The starting design was a 122-residue nanobody that sat against a Uma2 family endonuclease from an unclassified Streptomyces, making contact through its CDR2 and CDR3 loops.

Target sequence: MISRATGLRVEVLGGSLVLSRTDCATRAEVVRRLAATLPAECGVPVAMPMDPDDFAVPDLVVRREGGGPEIALVVEVVARQEKAREMVQKNDWYAVACVSALLVVDPRHGTWMLGTRPRDGRYGETRAGRYGQDIPLPAPLSRSLSTSGLPRYGA

Starting nanobody: QVQLQESGGGSVQPGGSLTLSCAASGYIRSMKLFGWFRQAPGKENEGVAAITTNGDFTTYADSVKGRFTISRDNAKDTVYLRMNSLKPEDTAIYYCASGSWFDFLGFDYDYWGQGTQVTVSS

Co-folded model of the target and the binder:
Amino acid sequence: MISRATGLRVEVLGGSLVLSRTDCATRAEVVRRLAATLPAECGVPVAMPMDPDDFAVPDLVVRREGGGPEIALVVEVVARQEKAREMVQKNDWYAVACVSALLVVDPRHGTWMLGTRPRDGRYGETRAGRYGQDIPLPAPLSRSLSTSGLPRYGA
Amino acid sequence: QVQLQESGGGSVQPGGSLTLSCAASGYIRSMKLFGWFRQAPGKENEGVAAITTNGDFTTYADSVKGRFTISRDNAKDTVYLRMNSLKPEDTAIYYCASGSWFDFLGFDYDYWGQGTQVTVSS
């Protein structure tokens, strides 16, 4: 079996064990391309504050420079079979965890969503766009992120 | 719980125009996206247009680009589809939908209206 042979990601969200597959080649390529352009780490758990046994494992984490272990951005890449309800629940989980920015990239449609200003268990601001439009990353990153050449799941 | 009611359908000659409205009511605070879909007789359901609730992003099916415009009035909880240069192939039942996630022209929307008929007679 290959490295990450099970292709299985394990998370604990709101006390529930969540298993998901990460072995799709298209999904992995999106993660690889984004990681090449961000100061990002793969496979880094993000714990709920005050509850280290409740955690997500986003595709990419970008930390604040010079600010210790604080997280500037989390990146999630939507799986081919992902359901809207599950994405909403995880989106809200990150907001409750006070992750200041969440980028969701969706190879099903060639689109992205950026959530910022977590407040009251939700992101207070959201932006959306399509592949080919730059993503306006907020402070402290304060830069455009290219989406050129990102692949989609097969037609 | 969200309720959607379409209106503005009817019959029009080719080259004509119609504007569809979708009135949203109930607990719409969590909705992120509104979409228009259509189903012609004997055909599969098709995404036509989608708009984010804050209005910052719209997308269209290739078959309607340049002819149809989706818009939203934030104050009225109403979504519009302005359809210009109508063709017989635009004949369909048109459905409004709302979703709590960004499925755009995909079908994973939480709430659906009952539909309004548009007929473009050749």

In CDR3, W101 nestled among target residues A84, M87, V88, N91, V104 and M113, while D103 paired with the target's R108. In CDR2, F57 lay along a target strand at G129 and R130. Numbering runs sequentially along each chain, without an antibody scheme. Every structure and binding effect here was computed, not measured.

## Mutant 1: W101H and F102M

These mutations replaced W101, in its mostly nonpolar patch, and F102, which rested on target M113. I'd call the pair a heavy loser for predicted binding. No reliable pose emerged. Shrinking two aromatic side chains probably gave up too much hydrophobic contact, though the blame could not be divided between them.

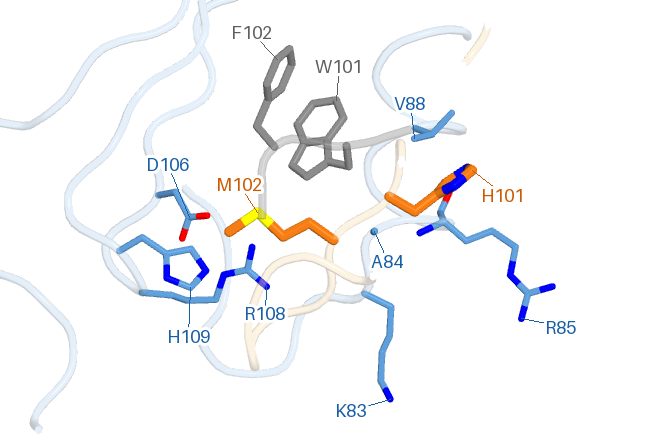
W101H and F102M laid onto the earlier pose near target A84, V88, R108 and H109, with old side chains gray, new ones orange and target residues blue. Throughout, dashed lines are the polar contacts of just the one model drawn; the description keeps to bonds found in a majority of the models.

## Mutant 2: S100L and F104Y

In CDR3, S100 grazed target V88 and F104 leaned on target T111. With both mutations made, predicted affinity was roughly preserved, and the starting design remained the incumbent. Leucine still only skimmed V88, while tyrosine kept T111 and also reached target H109.

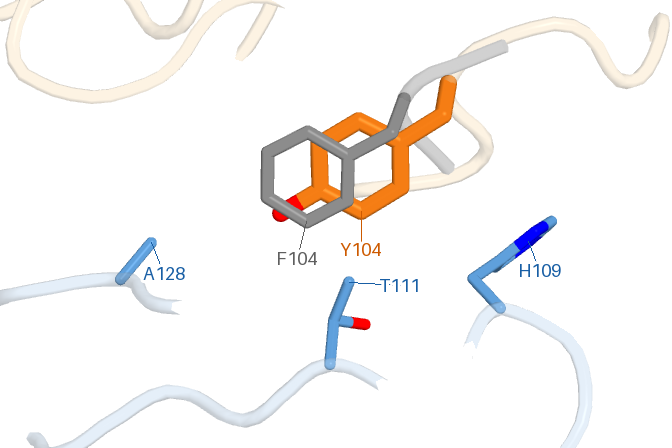
F104Y with target H109, T111 and A128.

## Mutant 3: N54G and D103N

N54 in CDR2 brushed target T126. D103 had its salt bridge to target R108 and a backbone hydrogen bond to H109. The model's verdict was severely impaired binding, with no dependable pose. Asparagine resembles aspartate but lacks its charge, so losing the salt bridge was a plausible cause. Glycine may also have loosened CDR2.

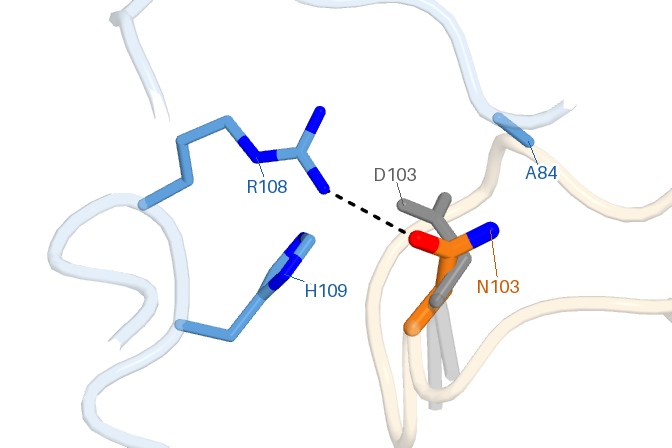
D103N with target A84, R108 and H109.

## Mutant 4: F104Y

This mutation added a hydroxyl to the binder ring that rested on target T111. The variant was predicted to be a better binder than the incumbent, and took its place. Y104 touched both T111 and H109, probably because tyrosine keeps the aromatic face while extending a polar tip suited to a histidine neighbour. In hindsight, S100L seemed to have cancelled this gain in mutant 2.

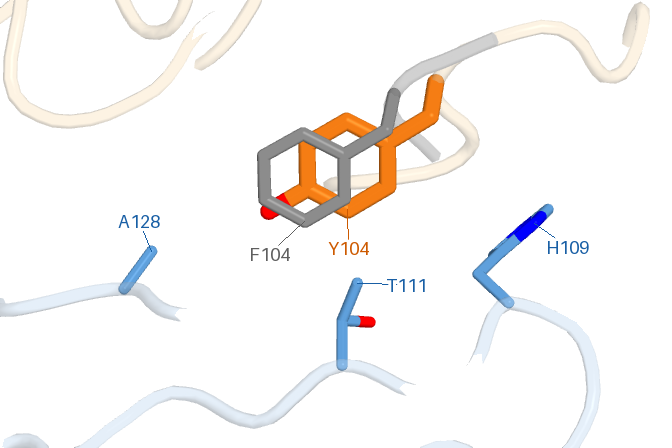
F104Y beside target H109, T111 and A128.

## Mutant 5: S30R and D103P

S30 in CDR1 just reached target R122, while D103 bonded to target R108 and H109. Here the mutations sharply lowered predicted binding, and the nanobody could not be placed with confidence. Proline has neither a negative charge nor a backbone NH, and it restricts loop shape, making it a reasonable suspect, though S30R came with it.

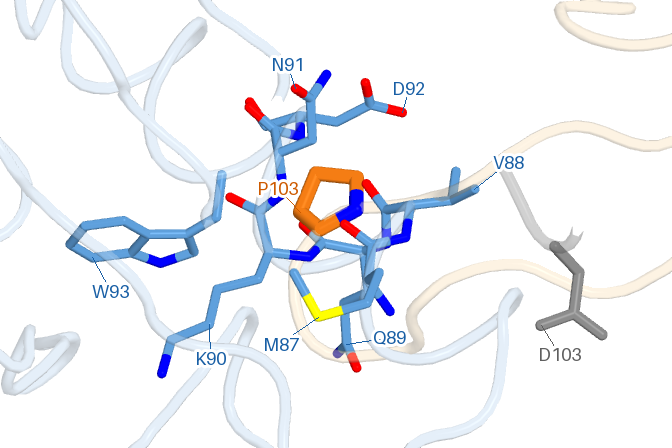
D103P laid onto the earlier pose, with target M87, V88, N91 and D92.

## Mutant 6: R29L and S30R

In CDR1, R29 had no lasting target contact, and S30 only grazed target R122. The prediction for this pair: essentially no change in binding, so the incumbent stayed. R30 formed a salt bridge with target D92 and pressed against R122, while binder D56 gained a hydrogen bond to the backbone of target A128. Repulsion between the neighbouring arginines, or a cost from R29L, may have offset these gains.

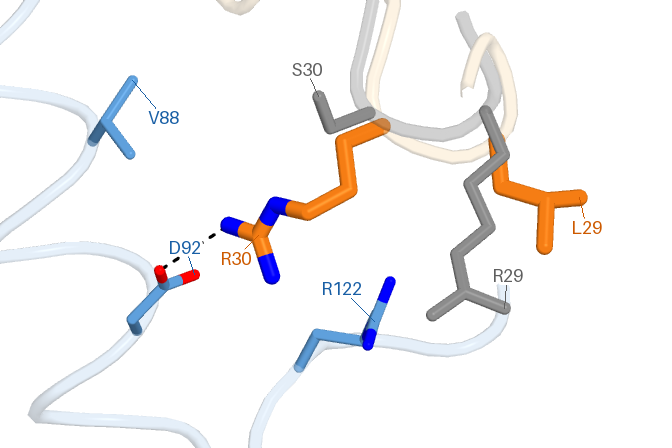
S30R and R29L with target V88, D92 and R122.

## Mutant 7: S30R and F57Y

S30 lightly touched target R122, whereas F57 in the incumbent lay against target T111, G129 and R130. I'd call this combination a loser for predicted binding, by a wide margin. It gave no trustworthy pose. Since S30R had been tolerated in mutant 6, suspicion fell on F57Y, whose hydroxyl may have lacked room or a bonding partner.

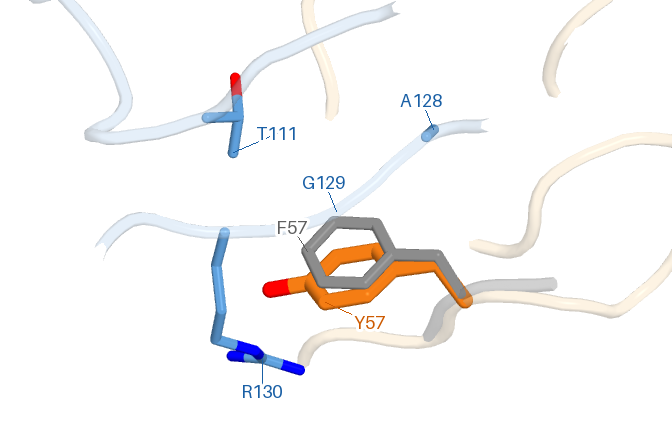
F57Y laid onto the earlier pose, with target T111, A128, G129 and R130.

## Mutant 8: T58N and S100R

T58 hydrogen-bonded through its backbone to target R130, and S100 made glancing contact with target V88. With these mutations, predicted affinity climbed, and both joined F104Y in the incumbent.

N58 kept the backbone bond, and R100 settled against V88, plausibly using the hydrocarbon stretch of its long side chain. Binder D56 and F57 also gained contact with target A128, including a hydrogen bond from D56 to its backbone. Either mutation, or both, could have supplied the benefit.

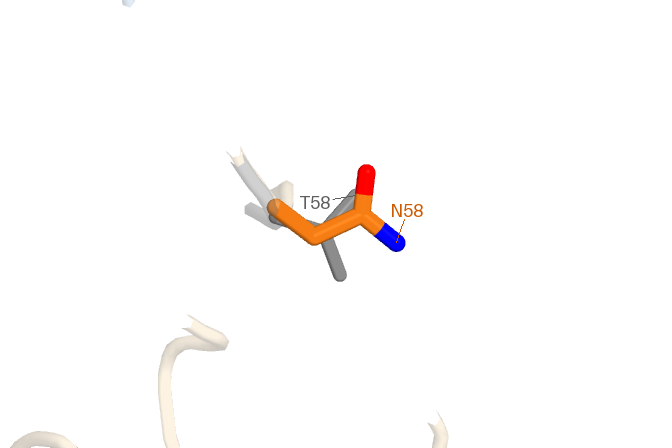
T58N, with no target residue close enough to be drawn.

## Mutant 9: D56A and F57Y

D56 now touched target R127 and A128 and bonded to the latter's backbone. F57 covered target T111, A128, G129 and R130. Model output indicated greatly impaired binding and no reliable pose. Alanine cannot make a side-chain hydrogen bond, and F57Y had already featured in a steep loss, so both may have disturbed the fit along this strand.

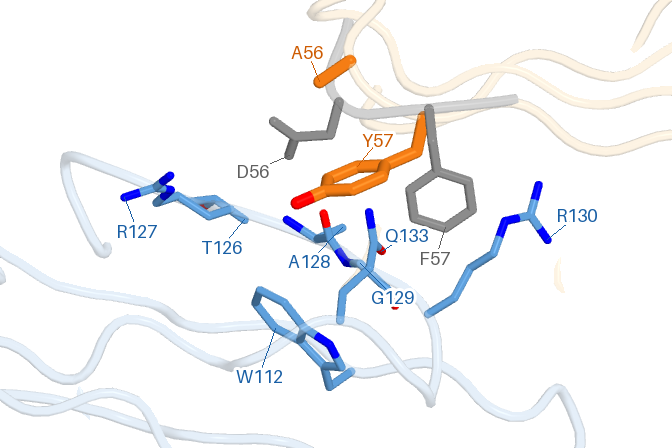
F57Y and D56A laid onto the earlier pose, with target R127, A128, G129 and R130.

## Mutant 10: F57Q and T59G

These mutations removed the F57 ring from its seat on target T111 and A128 through R130, and trimmed T59, which brushed R130. The variant was predicted to be a far worse binder than the incumbent. Its placement was uncertain. Glutamine probably could not replace a flat, nonpolar ring, and glycine may have made the nearby backbone too flexible.

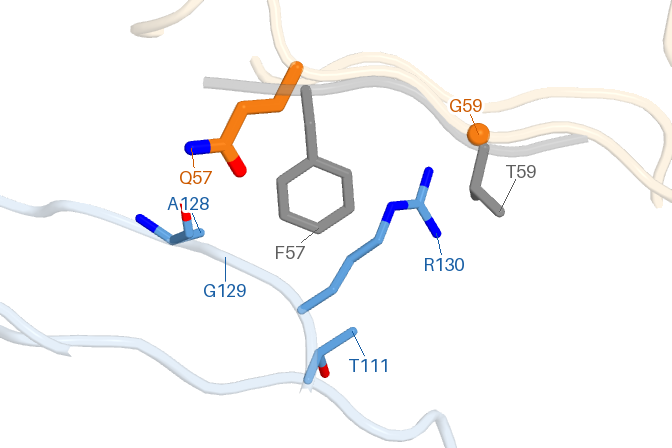
F57Q and T59G laid onto the earlier pose, with target T111, A128, G129 and R130.

## Mutant 11: S30R and N58S

S30 still skimmed target R122, and N58 held the backbone bond to target R130. Here the pair raised predicted binding, and both mutations were carried forward.

S58 preserved the bond, as threonine and asparagine had. R30 again paired with target D92 while lying against the like-charged R122. The salt bridge may have outweighed that repulsion, but the same contacts had accompanied a neutral result in mutant 6, so R30 could not take sole credit.

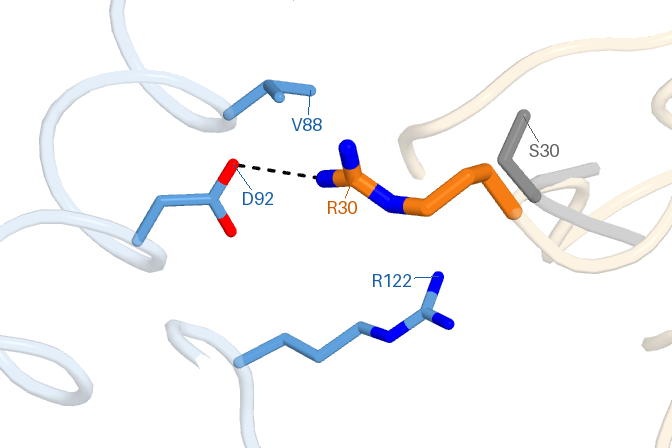
S30R with target V88, D92 and R122.

## Mutant 12: F102L

In the incumbent, F102 spanned target M113, T126 and A128. The prediction for F102L: a much worse binder. No convincing pose was found. Because leucine is also hydrophobic, this single mutation suggested that the site depended on the reach and flat shape of the ring.

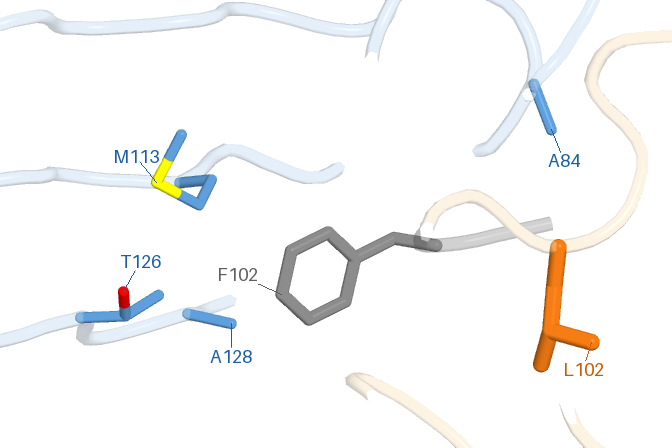
F102L laid onto the earlier pose, with target A84, M113, T126 and A128.

## Mutant 13: D56I

D56 rested against target R127 and A128, hydrogen-bonding to the A128 backbone. I'd call D56I a big loser for predicted binding. The complex had no well-defined pose. Branched, nonpolar isoleucine cannot replace aspartate's hydrogen bond, and probably suited this polar stretch of backbone poorly.

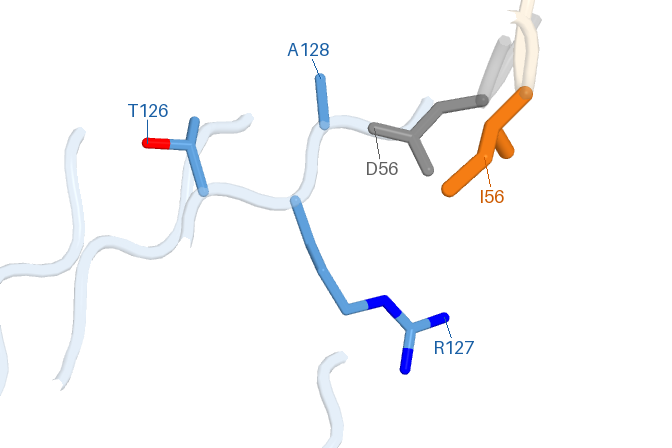
D56I laid onto the earlier pose, with target T126, R127 and A128.

## Mutant 14: I28T and R29L

Neither I28 nor R29 in CDR1 touched the target consistently. With both replaced, predicted affinity fell steeply. The new residues made no steady contact either, although binder D103 lost a hydrogen bond to target H109. The contacts did not readily explain so large a drop; I28 may have helped support the loop's shape.

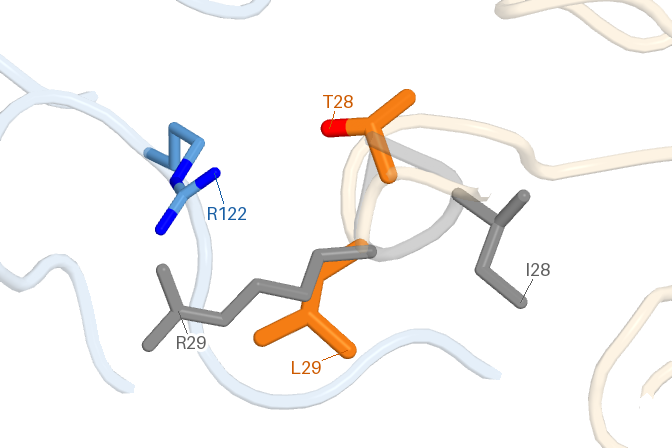
R29L and I28T with target R122.

## Mutant 15: T53S and F102L

T53 in CDR2 had no persistent target contact, while F102 sat on target M113, T126 and A128. The model returned strongly impaired binding, without a credible pose. F102L alone had been enough for a large loss, and T53S evidently did not rescue it.

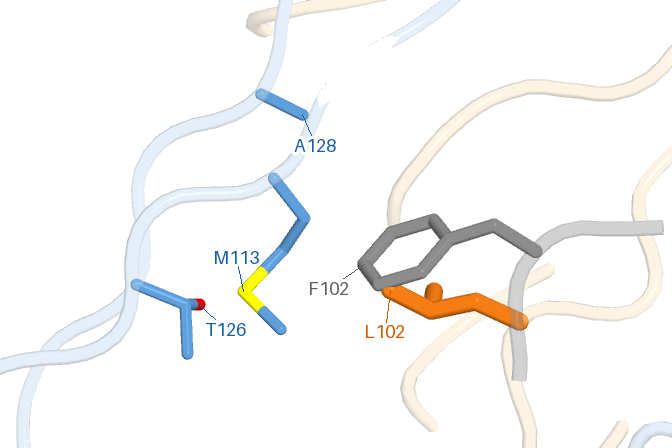
F102L with target M113, T126 and A128.

## The final design

Mutant 11 was the overall best, with far better predicted binding than the start and a confidently modelled interface. Relative to the starting nanobody, it carried S30R, T58S, S100R and F104Y.

Final nanobody: QVQLQESGGGSVQPGGSLTLSCAASGYIRRMKLFGWFRQAPGKENEGVAAITTNGDFSTYADSVKGRFTISRDNAKDTVYLRMNSLKPEDTAIYYCASGRWFDYLGFDYDYWGQGTQVTVSS

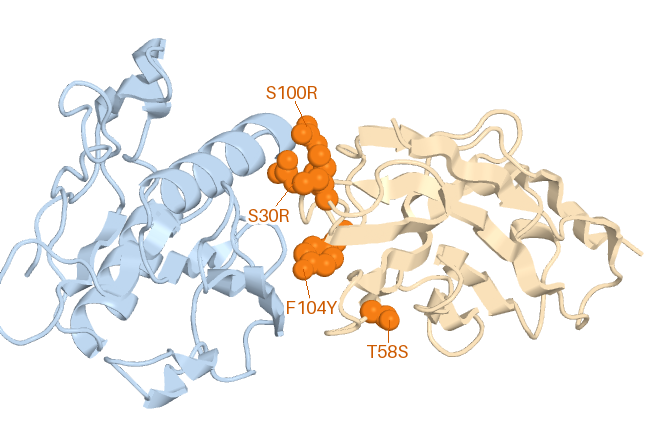
The whole final complex, with the target pale blue, the binder pale orange and the side chains changed from the start as orange spheres.

## What this target wants

The predictions favored an aromatic CDR3: W101 in the patch around target M87, V88 and M113, F102 across M113, T126 and A128, and tyrosine at 104 against H109 and T111. Between these rings, a negative D103 complemented target R108.

In CDR2, they favored aspartate at 56 to bond with the target's A128 backbone, and phenylalanine at 57 to lie along that strand. Position 58 bonded through its own backbone and accepted several small polar residues. Arginines at binder positions 30 and 100 reached target D92 and V88 respectively, though neither was tested alone.

The clearest things to avoid were trading the ring at 102 for leucine and putting a branched hydrophobe at 56. Every mutant that altered F57, W101 or D103 also lost heavily in predicted binding, always with a second mutation alongside. So did the pair at I28 and R29, a reason for caution even with residues that make no steady contact with the target.